# Designing a minibinder for an Asp23/Gls24 family protein

How do you hold on to a surface that mixes bare backbone, oily side chains and negative charge? This site on an Asp23/Gls24 family envelope stress response protein, from the Terrabacteria group, presents all three along a strand and a neighbouring helix. Our 92-residue minibinder meets them with its third strand, the following loop and its second helix. All structures and binding effects here are computed, not measured.

Target sequence: MALQVSGNLHVSNDVIADIAGKAAMECYGIVGMSSPSLQDGIATLLPANRLRRGIQVTSSEAGIHVDVYVILEYGTNIGTVSQNLIDNITYTLDTYVQVPLDGIDVHVQGVKVRK

Starting binder: SDDITATLRIDKKGNLIFELKVGGKVIVRVIIEPAAGYSPKQNRLIELAMKERSGKGKKLSKEEMKELRELKEEIKEEFSEFHKRYEKRRNQ

Predicted structure:
């Protein structure tokens, strides 16, 4: 299902992923985004110009589903950081994309001692 | 009104999975891959869960089963804010 925003032909999943990735990097405790494509035991940080590769957006009749792949700062409370991350992404997508969000999954692929 | 439930489970790969469900639908999922350094409690929980699944040799001891149950509850409490914030939003 193609998503449509007023004033544009369509909002692509890549644009949605870019918006979500920038929202994620605003959150305390997020060292950076990581890529799901390798599926090995080693998570790597994405460079700043490729943050959307750590977001996967899937469209359905119920709306969009967002998968977020992150590396967290060691010593933070994973539950609290994850809650804040989900809240910020949800708020940002609701504000700027205005499509139904069917669900959001946060994949914590690793931790690092510092940014 | 739909029931809100929170669950914590460990899958076959050792991922720690927290889910928040409303009316049976998962609205939030947090998947934490096994990694050294998340916390000692999480590392121990994963260790016990994977031992239970292995099927090699004996089952967990009574003490280990108690420890597993207690760790699940302790770690699930780390996610308690999800349930609290969702309830607050529903009641606004």
């Amino acid at each position: 299902m193609a998503l449509q925003v007023s004033g544009n032909l369509h909002v692509s999943n890549d644009v949605i992923a870019d918006i979500a990735g920038k929202a994620a990097m605003e959150c305390y405790g997020i060292v950076g985004m990581s890529s799901p494509s390798l599926q090995d035991g080693i998570a790597t940080l994405l460079p700043a110009n490729r943050l959307r590769r750590g977001i996967q957006v899937t469209s359905s009749e119920a709306g969009i589903h967002v998968d977020v792949y992150v590396i967290l700062e060691y010593g933070t409370n994973i539950g609290t950081v994850s809650q804040n991350l989900i809240d910020n992404i949800t708020y940002t997508l609701d504000t700027y994309v205005q499509v139904p969000l069917d669900g959001i999954d946060v994949h914590v692929q690793g931790v690092k001692v510092r940014k | 009104s739909d029931d809100i439930t929170a669950t914590l489970r460990i899958d076959k790969k050792g991922n720690l999975i927290f889910e928040l469900k409303v009316g049976g639908k998962v609205i939030v999922r947090v998947i934490i891959e096994p990694a050294a350094g998340y916390s000692p409690k999480q590392n121990r929980l994963i260790e016990l869960a994977m031992k239970e699944r292995s099927g090699k040799g004996k089952k967990l001891s009574k003490e280990e089963m108690k420890e597993l149950r207690e760790l699940k509850e302790e770690i699930k409490e780390e996610f308690s804010e999800f349930h609290k914030r969702y309830e607050k939003r529903r009641n606004q």

Each step makes one or two swaps in the parent sequence, the best binder so far.

## I31V

If we build I31V, does it outbind the parent sequence? Probably not; it is predicted to fall short. Binder I31 lies against target D105 and H107. Valine keeps the backbone hydrogen bonds to target V106 and V108 but no longer reaches D105. That lost packing may outweigh a new backbone bond between binder A36 and target V111.

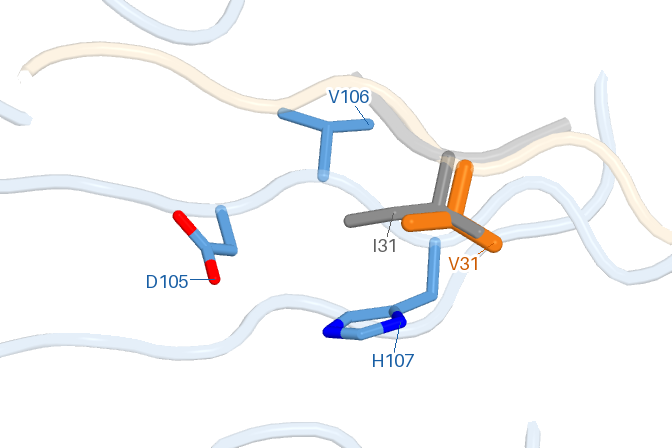
I31V beside target D105, V106 and H107, with the old side chain gray, the new one orange and target residues blue. These views use one predicted model apiece and draw its polar contacts as dashes; some don't hold up in repeat predictions, and the text doesn't count them.

## K72L

A colleague thinks K72L weakens binding; do you agree? The prediction does. Neither lysine nor leucine at this second-helix position holds a steady contact with the target, so the contacts leave the loss unexplained.

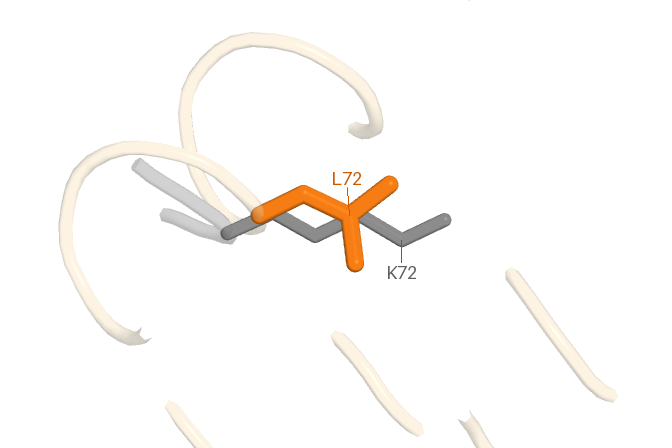
K72L, with no target residue near enough to draw.

## E78K and F79W

Would E78K with F79W hurt binding? Yes, it is predicted to hurt badly. Binder E78 only grazes the target, while F79 rests on target G79. The variant cannot be placed reliably. Tryptophan may be too bulky against glycine, but the charge reversal could also contribute.

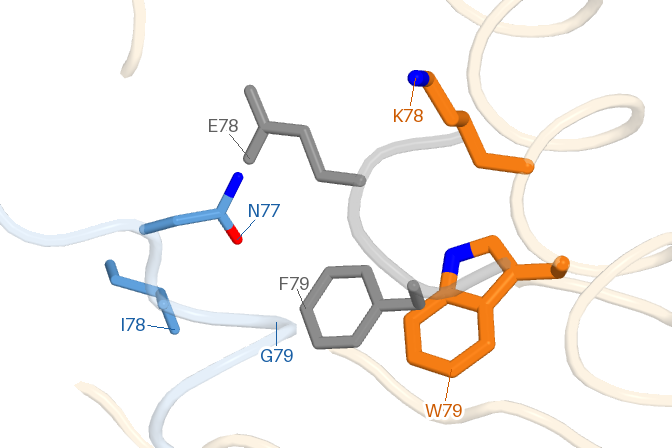
F79W and E78K laid onto the parent's pose, near target N77, I78 and G79.

## I27V and E33R

Is I27V with E33R an upgrade or a downgrade? Neither; predicted binding is about the same. Binder position 27 stays marginal. R33 keeps the backbone bond to target V108, and adds packing on target L38 and hydrogen bonds to the backbone of target G41 and Q109. These bring no clear net gain, and the parent sequence stays.

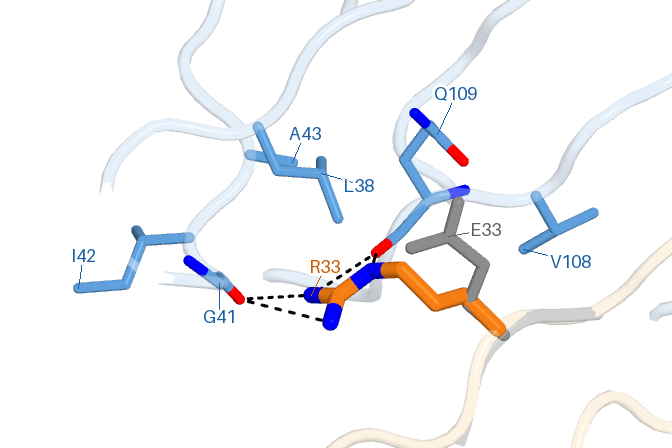
E33R among target L38, G41, I42, A43, V108 and Q109.

## Y38R and F82N

Would a binder built with Y38R and F82N beat the parent sequence? Probably not; it is expected to fall far short. Binder Y38 covers target I78 and V111, and F82 lies across target S82, Q83 and I86. With both rings replaced by polar groups, no dependable pose emerges. Lost hydrophobic packing is a plausible cause, though we cannot divide the blame.

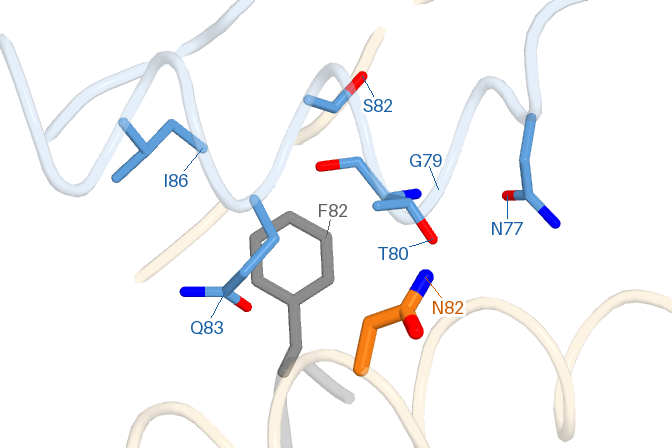
F82N laid onto the parent's pose, with target N77, G79, T80, S82, Q83 and I86.

## F82W and R89T

Is it true that F82W with R89T binds more poorly? Yes, far more poorly, by prediction. Tryptophan keeps target Q83 but loses S82 and I86, and threonine gives up the salt bridge to target D87. Either loss could loosen the hold on the target helix.

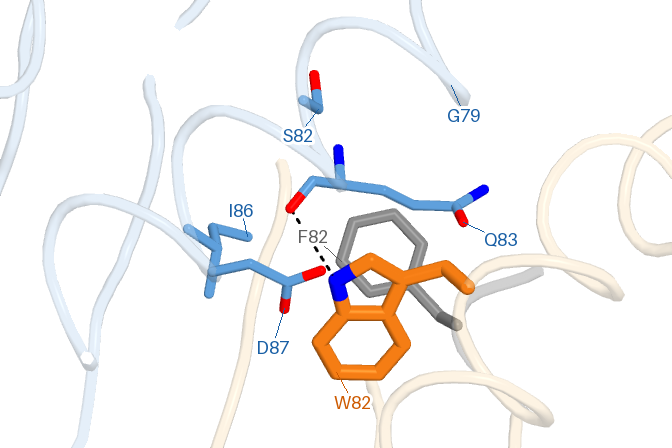
F82W beside target G79, S82, Q83, I86 and D87.

## K25H and F79A

Do K25H and F79A harm the binder's grip? Yes, the computed loss is large. In the parent sequence, K25 pairs with target D102 and F79 meets target G79; the variant's placement is uncertain. Histidine is mostly uncharged and alanine has little packing surface, so both are suspects.

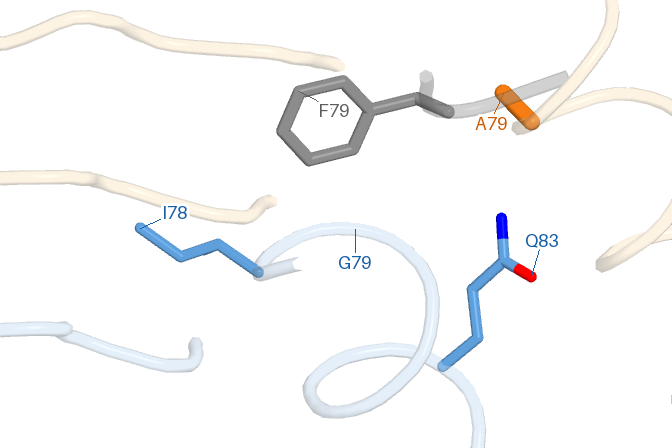
F79A near target I78, G79 and Q83.

## R85Y

Does R85Y move binding up or down? Down, the prediction says. Binder R85 leans on target Q83, hydrogen-bonds to N84 and forms a salt bridge with D87. Tyrosine trades all this for contact with target I86, while binder V28 and Y38 lose their packing. The positive charge may help position the whole binder.

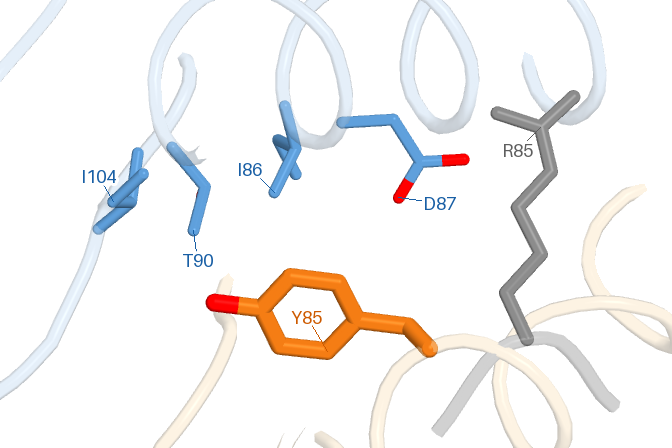
R85Y with the old binder laid onto the new pose, beside target I86, D87, T90 and I104.

## Y38L

Suppose we make Y38L: does it bind better than the parent sequence? No, it is modelled as weaker. Tyrosine spans target I78 and V111, whereas leucine only brushes I78. Binder A36 gains a backbone bond to target V111, but binder E33 loses its hydrogen bond to target Q109. Hydrophobicity without the ring's reach seems insufficient.

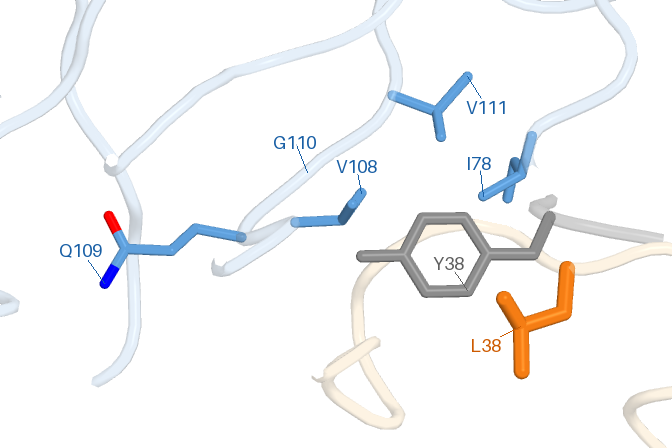
Y38L with target I78, V108, Q109, G110 and V111.

## V30G and E78H

Your neighbour expects V30G with E78H to weaken binding; is that so? Yes, severely, in the prediction. Binder V30 sits against target S82, E78 is peripheral, and the variant has no trustworthy pose. Glycine removes packing and makes strands more flexible, a likely explanation that this pair of swaps cannot isolate.

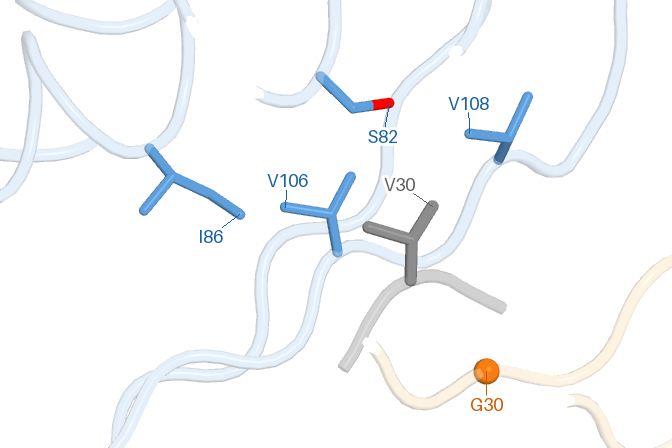
V30G laid onto the parent's pose, with target S82, I86, V106 and V108.

## I27V and R85K

Would I27V with R85K hurt? No, it is predicted to have little effect. Lysine loses the hydrogen bond to target N84 but keeps the Q83 packing and D87 salt bridge. Binder position 27 remains marginal, and binder V30 gains contact with target V106. Set beside R85Y, this suggests that charge matters at position 85. The starting design remains our parent sequence.

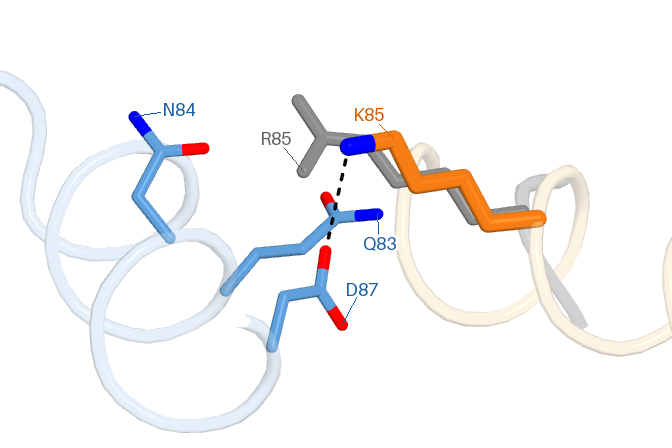
R85K beside target Q83, N84 and D87.

## F82I

Is F82I an upgrade or a downgrade? A predicted upgrade, and we carry it forward. Isoleucine gives up target S82 but retains Q83 and I86, and binder E81 now settles against Q83 too. A compact hydrophobic side chain may let the helices fit together better.

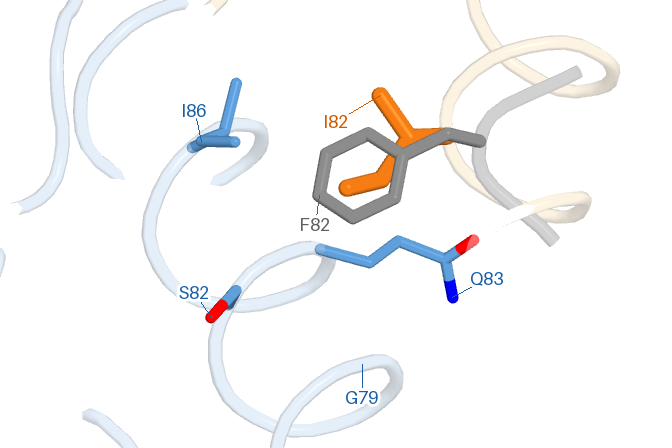
F82I beside target G79, S82, Q83 and I86.

## V28I and A36K

If we add V28I and A36K, do we beat this new parent sequence? Most likely, yes; predicted binding improves, and both swaps stay. Binder V28 only skims target I86 in the parent, and the larger isoleucine packs against it. K36 just reaches target V111, where alanine has no steady contact, and binder Y38 gains packing and a hydrogen bond at target G110. Either swap could be responsible.

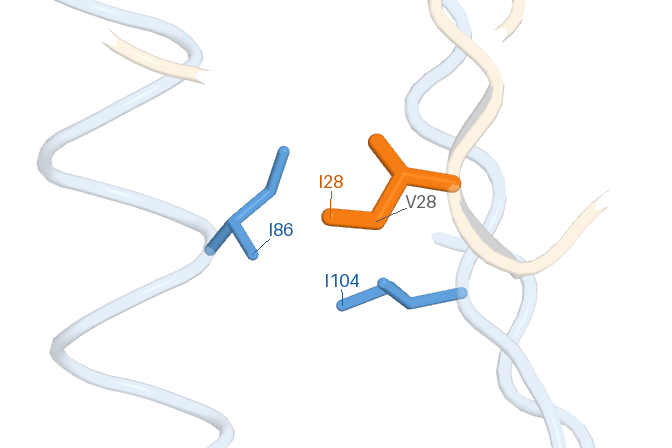
V28I near target I86 and I104.

## I27V and E33R, revisited

A colleague suspects that I27V with E33R weakens the present binder; does it? No, it is predicted to bind more strongly, and becomes the parent sequence. R33 again reaches target L38 and the backbone of G41 and Q109. Position 27 bonds to the backbone of target I104 before and after, while binder Y38 loses its hydrogen bond to target G110. Since the same pair is neutral in the starting design, the intervening swaps may set the binder where arginine's reach pays off.

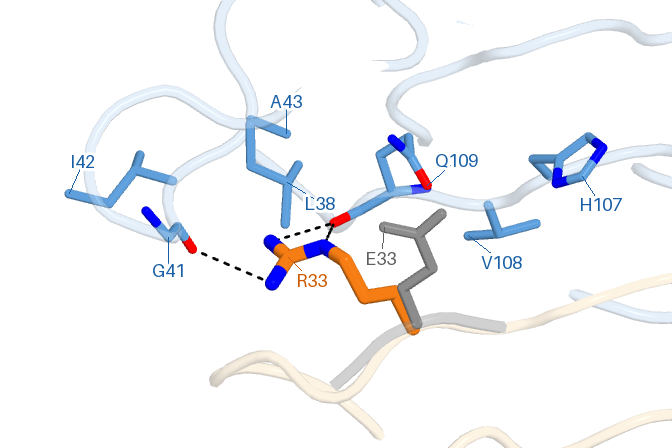
E33R among target L38, G41, I42, A43, H107, V108 and Q109.

## R89Q

Would R89Q hurt how the binder sticks? Yes, the predicted cost is large. Arginine forms a salt bridge with target D87, while neutral glutamine makes no lasting contact. This swap stands alone, so it points strongly to that charge pair.

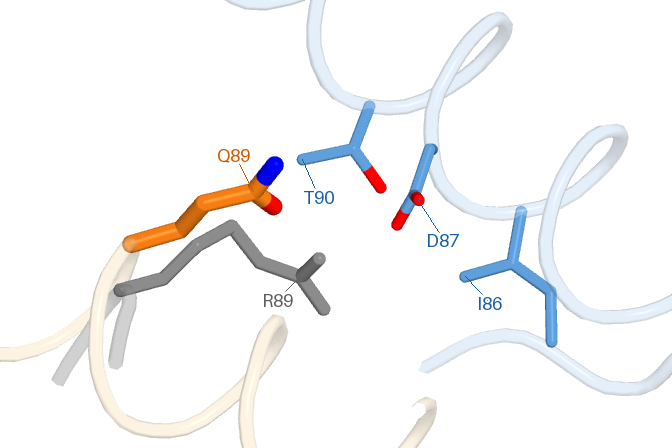
R89Q near target I86, D87 and T90.

## V30I and Q42E

Is V30I with Q42E a gain or a loss? A large predicted loss. I30 keeps target S82 but trades V106 for I86, which binder I82 loses; binder Y38 picks up target V108. Position 42 only grazes target I78 either way. Crowding is one possible cause, and the added negative charge another.

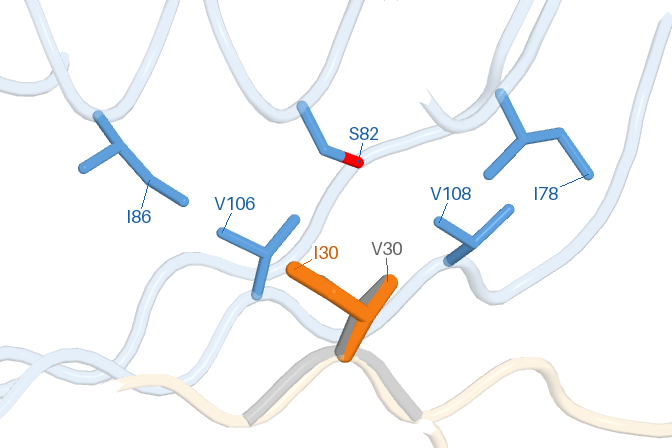
V30I with target I78, S82, I86, V106 and V108.

## R29Q and I31V

Once built, would R29Q with I31V outbind the parent sequence? Probably not; it is computed to be far weaker. The backbone pairing survives, but target D105 loses both its salt bridge with binder R29 and its packing with I31. I31V alone is already unfavorable in the starting design, and removing the charge plausibly deepens the loss.

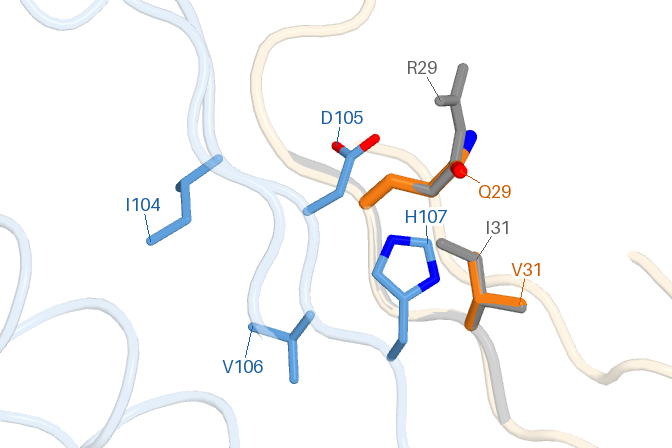
R29Q and I31V along target I104, D105, V106 and H107.

## What does this target want?

The best design carries I27V, V28I, E33R, A36K and F82I. It is predicted to bind far better than the start, with a confidently modelled interface.

Final binder: SDDITATLRIDKKGNLIFELKVGGKVVIRVIIRPAKGYSPKQNRLIELAMKERSGKGKKLSKEEMKELRELKEEIKEEFSEIHKRYEKRRNQ

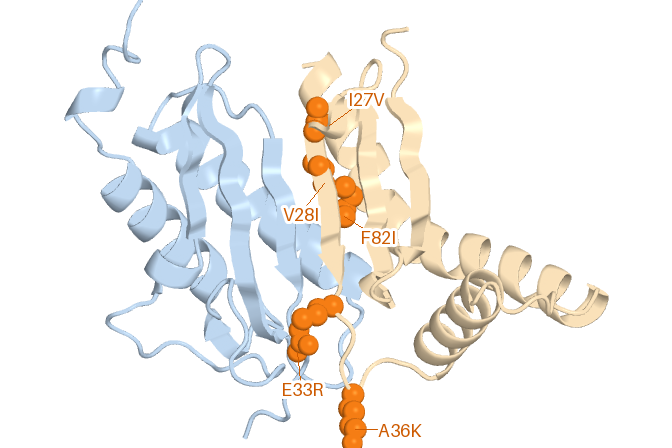
The final complex, with the target pale blue, the binder pale orange and side chains that differ from the start as orange spheres.

The predictions favor a binder strand paired with the backbone of target I104, V106 and V108, bearing closely sized hydrophobic side chains: isoleucine at binder 28, 31 and 32, and valine at 30. They favor tyrosine at binder 38 and isoleucine at 82, with phenylalanine retained at 79. Arginine at 33, tested only alongside I27V, looks useful once the other swaps are present.

They also favor positive charges facing the target's aspartates: binder K25 at D102, R29 at D105, and R89 plus arginine or lysine at 85 against D87. They argue against neutralizing those charges or shrinking positions 31 and 38. With less certainty, because the swaps come in pairs, they discourage resizing 30 or 79 and placing tryptophan or asparagine at 82.